Tuning an antibody against a TfoX C-terminal domain

The surface this antibody covers is mostly helical, a patch where acidic side chains sit among leucines, with a few histidines and arginines alongside. It belongs to a TfoX C-terminal domain-containing protein from Pseudomonadota.

Target sequence: MHMLASAGIESEAQLRELGAVAAYAAVQRAGFKPSLNLLWAIEGALSNRHWQDVAHDDRLDLLLALDHFLGHTN

Starting antibody Fv: VH: EVQLVQSGAEVKKPGSSVKVSCKASGGSINRHAISWVRQAPGQGLEWMGVINRRFGLINYAQKFQGRVTITADESTSTAYMELSSLRSEDTAVYYCARRLNNEENLYYWGQGTLVTVSS VL: NFMLTQPHSVSESPGKTVTISCTRSSGSIGDSPVQWYQQRPGSAPTTVIYEYNKRPSGVPDRFSGSIDSSSNSASLTISGLKTEDEADYYCQSTGSSLVAGVFGGGTKLTVL

Predicted structure:
Amino acid sequence: MHMLASAGIESEAQLRELGAVAAYAAVQRAGFKPSLNLLWAIEGALSNRHWQDVAHDDRLDLLLALDHFLGHTN
Amino acid sequence: EVQLVQSGAEVKKPGSSVKVSCKASGGSINRHAISWVRQAPGQGLEWMGVINRRFGLINYAQKFQGRVTITADESTSTAYMELSSLRSEDTAVYYCARRLNNEENLYYWGQGTLVTVSS
Amino acid sequence: NFMLTQPHSVSESPGKTVTISCTRSSGSIGDSPVQWYQQRPGSAPTTVIYEYNKRPSGVPDRFSGSIDSSSNSASLTISGLKTEDEADYYCQSTGSSLVAGVFGGGTKLTVL
Repeated sequence: MHMLASAGIESEAQLRELGAVAAYAAVQRAGFKPSLNLLWAIEGALSNRHWQDVAHDDRLDLLLALDHFLGHTN
Repeated sequence: EVQLVQSGAEVKKPGSSVKVSCKASGGSINRHAISWVRQAPGQGLEWMGVINRRFGLINYAQKFQGRVTITADESTSTAYMELSSLRSEDTAVYYCARRLNNEENLYYWGQGTLVTVSS
Repeated sequence: NFMLTQPHSVSESPGKTVTISCTRSSGSIGDSPVQWYQQRPGSAPTTVIYEYNKRPSGVPDRFSGSIDSSSNSASLTISGLKTEDEADYYCQSTGSSLVAGVFGGGTKLTVL
């Protein structure tokens, strides 16, 4: 959670408003180099699932959404 | 199991709009990204756009930006592609496609919807 | 952004082997998984190879896929050609920097 707070994400309400993709990208923009485990963990927290289940069930769609998000915010 | 069933063929006049539907059987349309691809007669496959509302993904090929709108209705398990300001060169078969799962790049395609634009 | 280039057409006799190439214009062919689709006349595309060399259930093992980093290309190989293999074949790739799939121009396979 240190990375999320440093990126200006300090509440569950903020996290839910942003969603996992935007939150993960904000951590990168804050100068961290997070692994994809953080992406899975954020989505897991938002959807009440273990990060390992997210990595299995949502992997390619989350990666596609992240790739799109990063391409449009550069 | 996963089938993508598209709406029937349409004949349209130039300047009008068409809205093609793509219904997922056996699951929610929002569960996976839905891609739209078209193919003009005798031509190759051309990507149009993609939607996954769960993860905030809506993207269109630049060629169609401003004319295409892709939506999804979870209550009916149906995705839609609407193309406006139709021209004769928009005559094509329009396909929806999605992955079987989120681990593999294995895609399934709808049967296609022929849209003919003629004056 | 990158392009995928395929030969326009290939032909070969029944029982023989054909290879269809798919060359990536920039970046490495290994950076994004390559899929191969078969499209018979009047039909929707179907997957014959995904992620370079994997076969979906129901696809005969005479269909195979490979990559070659030195030519920056992927290949679809069809051995023991049958007349039913006559179709258009498209390669497709996705990359981390590309949201949309990139399609090759397609290759018409004629089985004479």

Antibody residues carry HC or LC for heavy or light chain, and are numbered sequentially along each chain. Residues without a prefix belong to the target. All structures and binding effects here come from computation, not measurement. Each mutant is built on and compared with the current lead, initially the starting Fv.

Problem: What does HC N102P, in CDR-H3, do?

Solution: Predicted affinity decreases. The asparagine lies against D57, D58 and D61, and hydrogen bonds to D61 and the target backbone. Proline lacks both its side-chain amide and its backbone NH, which may explain the loss, though the mutant cannot be placed reliably.

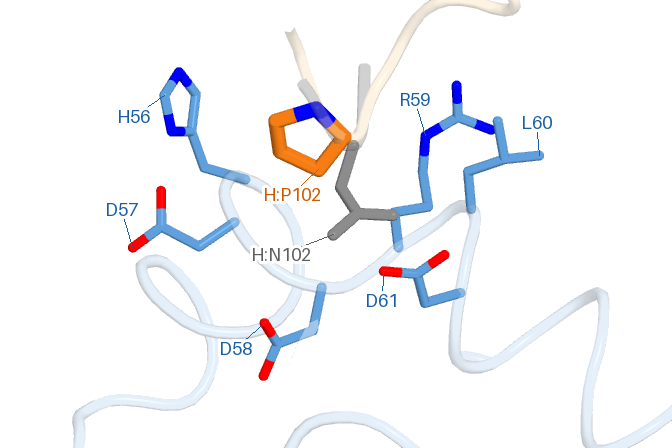
HC N102P and target residues H56 through D61, with the old side chain gray, the new one orange and the target's residues blue. Each close-up shows one of several predicted models, with close polar atoms joined by dashes; only those that persist from model to model count as bonds in the text.

Problem: How does LC S96I, in CDR-L3, fare?

Solution: The prediction hardly moves. Serine only grazes D67, while isoleucine rests against L63. That hydrophobic contact brings no evident benefit, so serine stays.

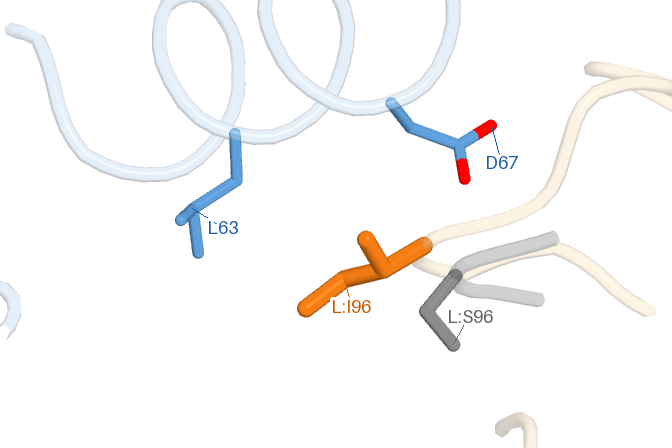
LC S96I with target L63 and D67.

Problem: What follows from HC R99L, in CDR-H3?

Solution: This mutant comes out behind in the prediction. Arginine lies against L60 and forms a salt bridge with D61. The new pose is uncertain, but leucine's inability to pair with an acid is a likely cause.

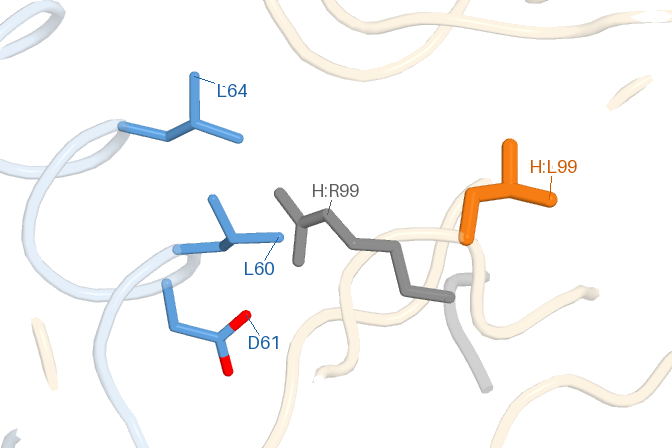
HC R99L with target L60, D61 and L64.

Problem: Does LC V99I, in CDR-L3, change anything?

Solution: Predicted affinity holds level, and valine stays. Valine touches L64 and H68, and its backbone hydrogen bonds to D67. Isoleucine keeps only the L64 contact, but HC N59 gains a hydrogen bond to H68, perhaps compensating.

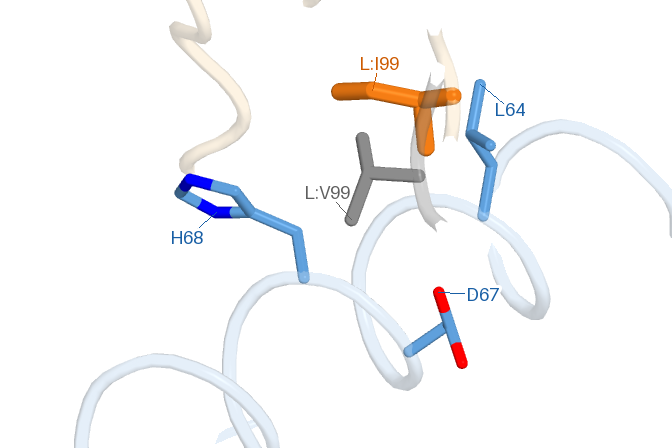
LC V99I with target L64, D67 and H68.

Problem: What happens with HC L57F, in CDR-H2?

Solution: Modelled affinity decreases. Leucine nestles against L64, A65 and H68, along one face of a helix. A rigid ring may fit poorly there, although no dependable pose confirms this.

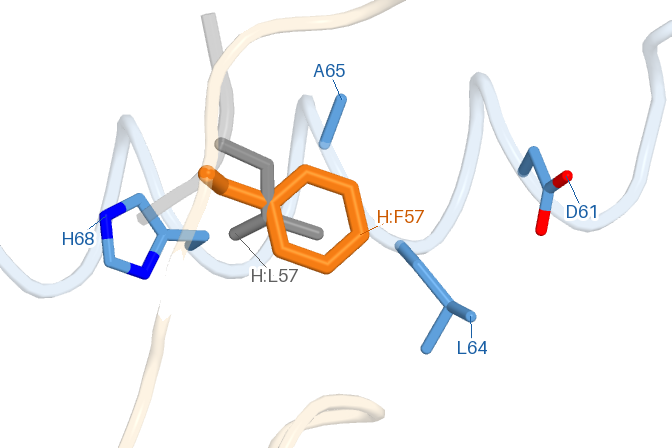
HC L57F with target D61, L64, A65 and H68.

Problem: How do HC I58H, in CDR-H2, and LC V99N do together?

Solution: The pair falls behind in the prediction. In the current lead, the HC I58 backbone bonds to H68, while LC V99 contacts L64, D67 and H68. Both replacements are more polar, but their contacts are unresolved and neither can be blamed alone.

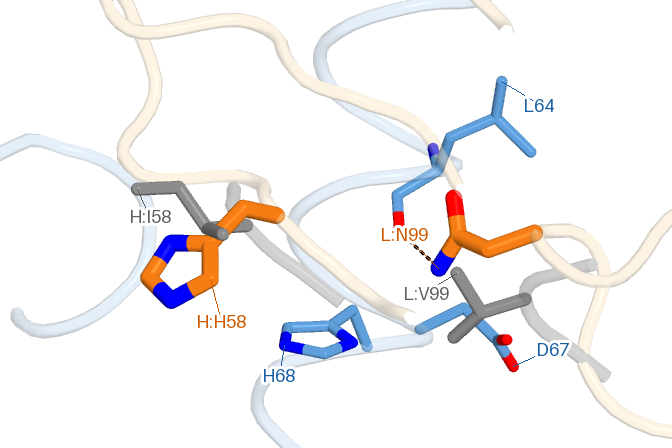
HC I58H and LC V99N with target L64, D67 and H68.

Problem: What about HC H32N, in CDR-H1?

Solution: The prediction is about even, so histidine remains. Either residue merely brushes D61. HC N102 loses a hydrogen bond to D61, apparently at little cost.

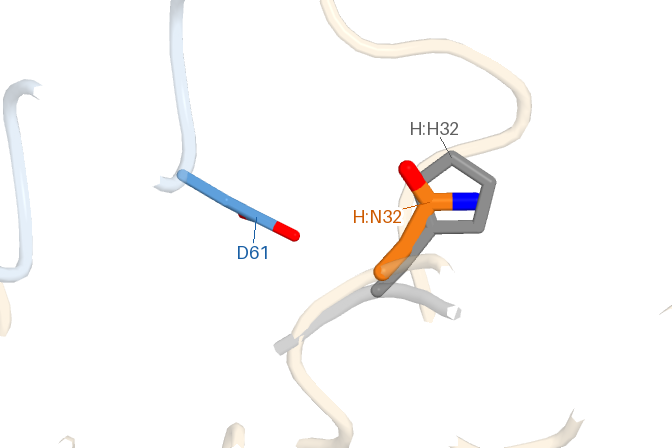
HC H32N beside target D61.

Problem: What does an aromatic ring do in CDR-H3, through HC N102Y?

Solution: Predicted affinity decreases. Tyrosine can hydrogen bond, but is probably too long to reproduce asparagine's close contacts with D57, L60 and D61. Where the mutant sits is unclear.

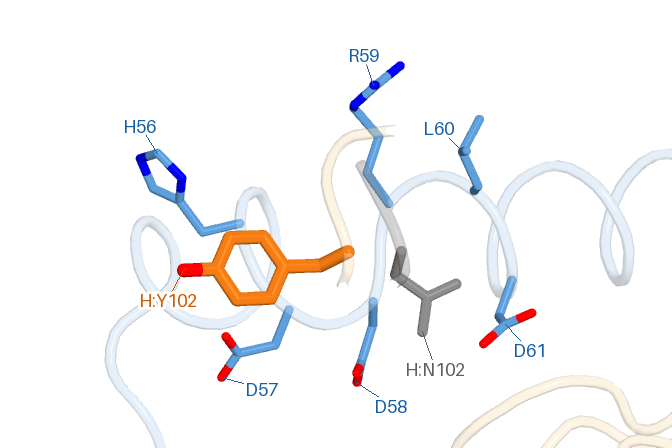
HC N102Y with target H56 through D61.

Problem: How does HC N102I compare with the current lead?

Solution: It comes out far behind in the prediction, with no trustworthy pose. Isoleucine's branched, nonpolar side chain offers no hydrogen bonds, which plausibly suits it badly to asparagine's place among D57, D58 and D61.

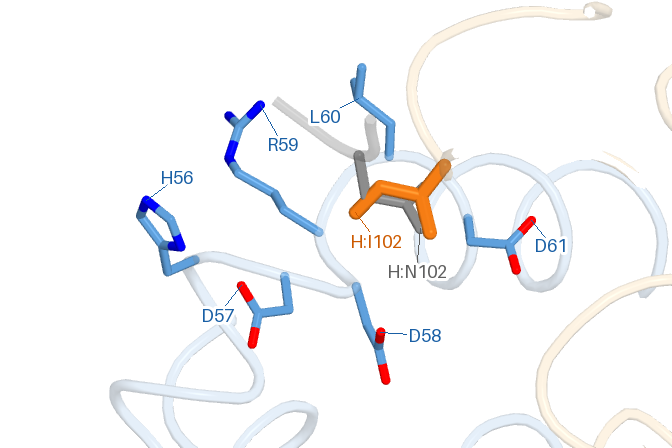
HC N102I with target H56 through D61.

Problem: What is the effect of HC E104L, further along CDR-H3?

Solution: Predicted affinity increases greatly, and this mutant becomes the current lead. Glutamate scarcely reaches L60, whereas leucine settles against it. Adding a hydrophobic contact while removing a negative charge near an acidic surface may help twice over.

Contacts shift elsewhere too. HC R31 now lies against R49 and D58. HC R54 switches its salt bridge from D58 to E43 and escapes the like charge of R49, while HC L57 loses touch with L64. These rearrangements may contribute to the result.

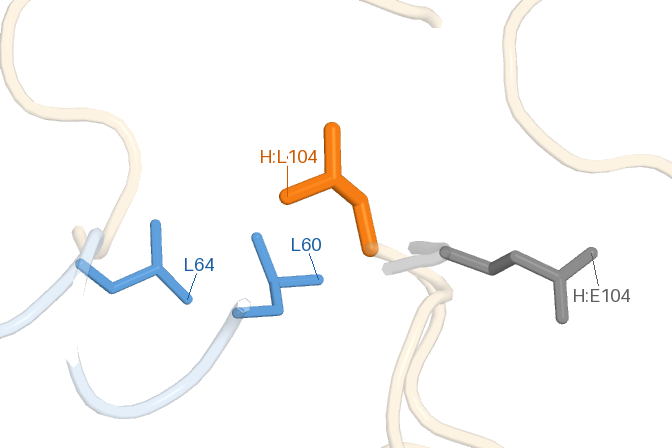
HC E104L with target L60 and L64, the old binder laid onto the new pose.

Problem: What comes of adding a hydroxyl in CDR-H1 with HC A33S?

Solution: The mutant comes out ahead in the prediction and is carried forward. Alanine bonds to D61 through its backbone, whereas serine offers its side chain, a small donor well suited to a carboxylate. That seems to outweigh the loss of a hydrogen bond between HC N52 and D61.

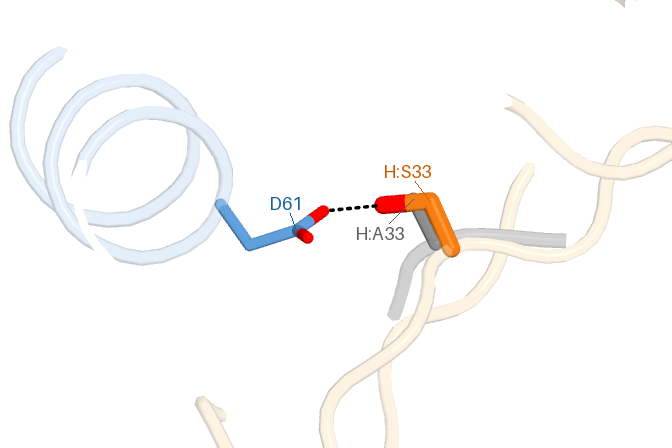
HC A33S beside target D61.

Problem: How does HC N102S fare in this background?

Solution: There is a large decrease in predicted affinity. In the current lead, asparagine touches L60 and hydrogen bonds to the backbones of H56 and L60. Serine keeps only a faint contact with L60, suggesting that polarity is insufficient without the reach.

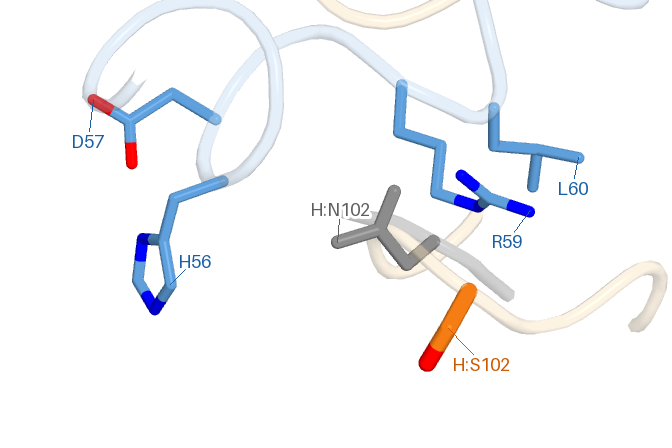
HC N102S with target H56, D57, R59 and L60.

Problem: What does HC R31K, exchanging positive residues in CDR-H1, do?

Solution: Predicted affinity decreases sharply. Arginine sits near the like charge of R49, but also packs against R49 and D58 and forms a salt bridge with D58. Lysine loses those contacts and appears to keep only the repulsion.

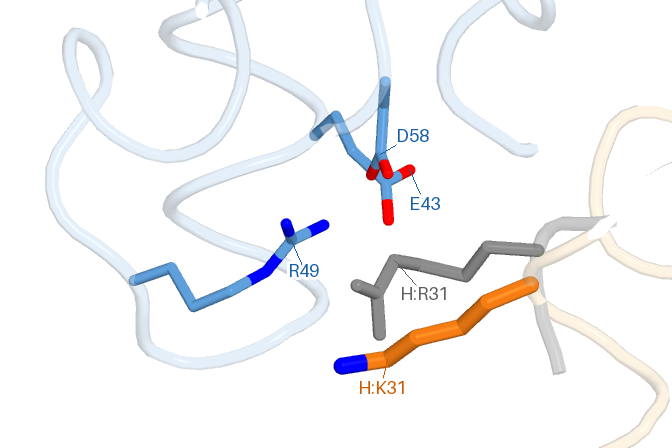
HC R31K with target E43, R49 and D58.

Problem: What happens when HC L57V shortens a CDR-H2 side chain?

Solution: The mutant trails in the prediction. Both leucine and valine touch A65 and H68, so the contacts do not explain the difference.

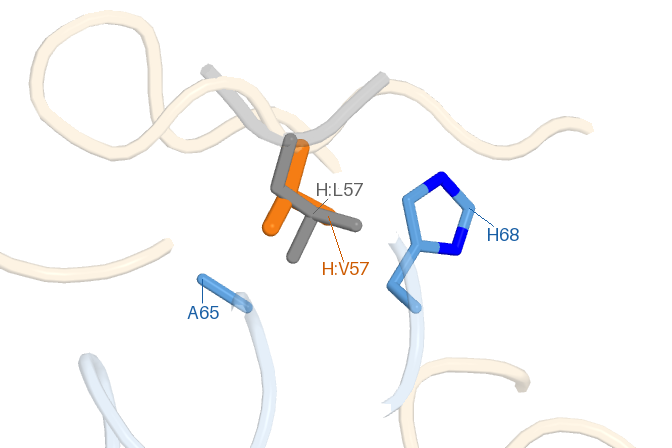
HC L57V with target A65 and H68.

Problem: How does HC N102Y behave now that HC E104L and HC A33S are present?

Solution: It lands far behind in the prediction. No reliable structure emerges, but the bulky ring probably cannot preserve asparagine's bonds to the H56 and L60 backbones.

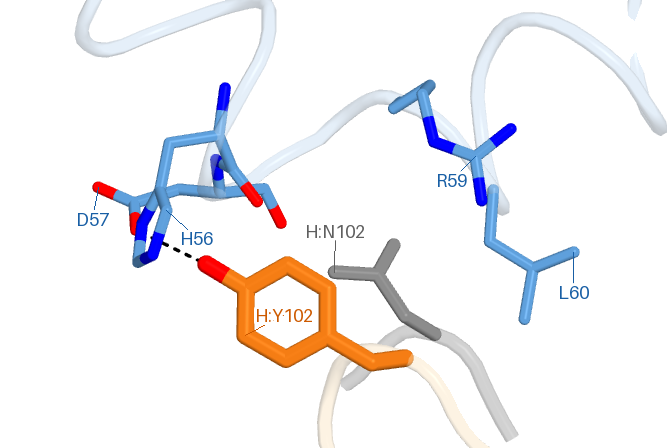
HC N102Y with target H56, D57, R59 and L60.

Problem: What do HC I58L and LC V99S do together?

Solution: Predicted affinity increases, and both mutations are kept. HC L58 retains the backbone hydrogen bond to H68. LC S99 gives up valine's packing against L64 and H68, while LC S97 gains a hydrogen bond to D67, and LC L98 gains packing and a backbone bond there. The smaller serine may let CDR-L3 settle toward D67, but neither mutation is tested alone, so the credit cannot be assigned.

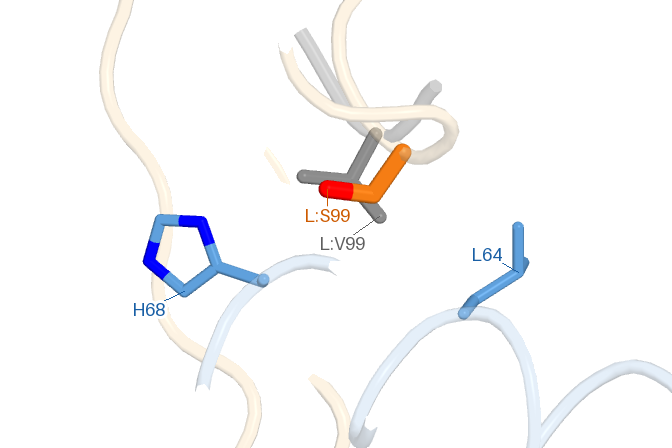
LC V99S with target L64 and H68.

The best design overall carries HC A33S, HC I58L, HC E104L and LC V99S. It comes out far ahead of the start in the prediction, with a confidently modelled interface.

Final antibody Fv: VH: EVQLVQSGAEVKKPGSSVKVSCKASGGSINRHSISWVRQAPGQGLEWMGVINRRFGLLNYAQKFQGRVTITADESTSTAYMELSSLRSEDTAVYYCARRLNNELNLYYWGQGTLVTVSS VL: NFMLTQPHSVSESPGKTVTISCTRSSGSIGDSPVQWYQQRPGSAPTTVIYEYNKRPSGVPDRFSGSIDSSSNSASLTISGLKTEDEADYYCQSTGSSLSAGVFGGGTKLTVL

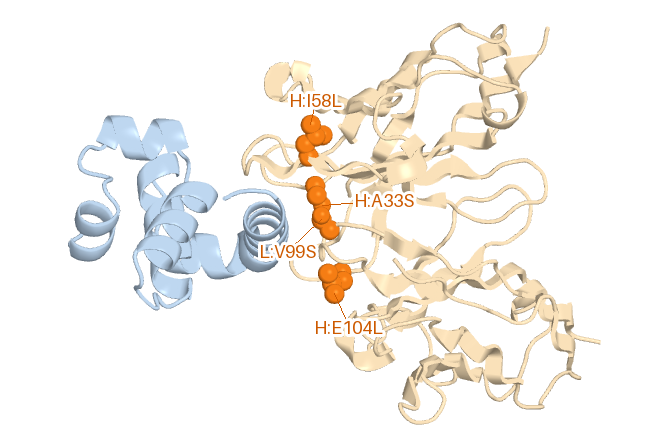
The final complex, with the target pale blue, the binder pale orange and side chains that differ from the start as orange spheres.

So what does this target want from a binder? The predictions favor hydrogen bond donors and positive charges facing its acids: HC R31 at D58, HC R54 at E43, HC S33 at D61, and LC S97 and the LC L98 backbone at D67. They also favor hydrophobic cover, with HC L104 on L60 and HC L57 on A65 and H68, while HC F55 lies across E43, D58, D61 and L62. At HC 102 they prefer asparagine, whose amide reaches the target backbone, to every replacement tried, whether smaller, bulkier or nonpolar.

The predictions argue against glutamate at HC 104, lysine at HC 31, phenylalanine or valine at HC 57 and, at least in the starting background, leucine at HC 99. On this surface, a side chain's length and shape appear to matter along with its charge and polarity.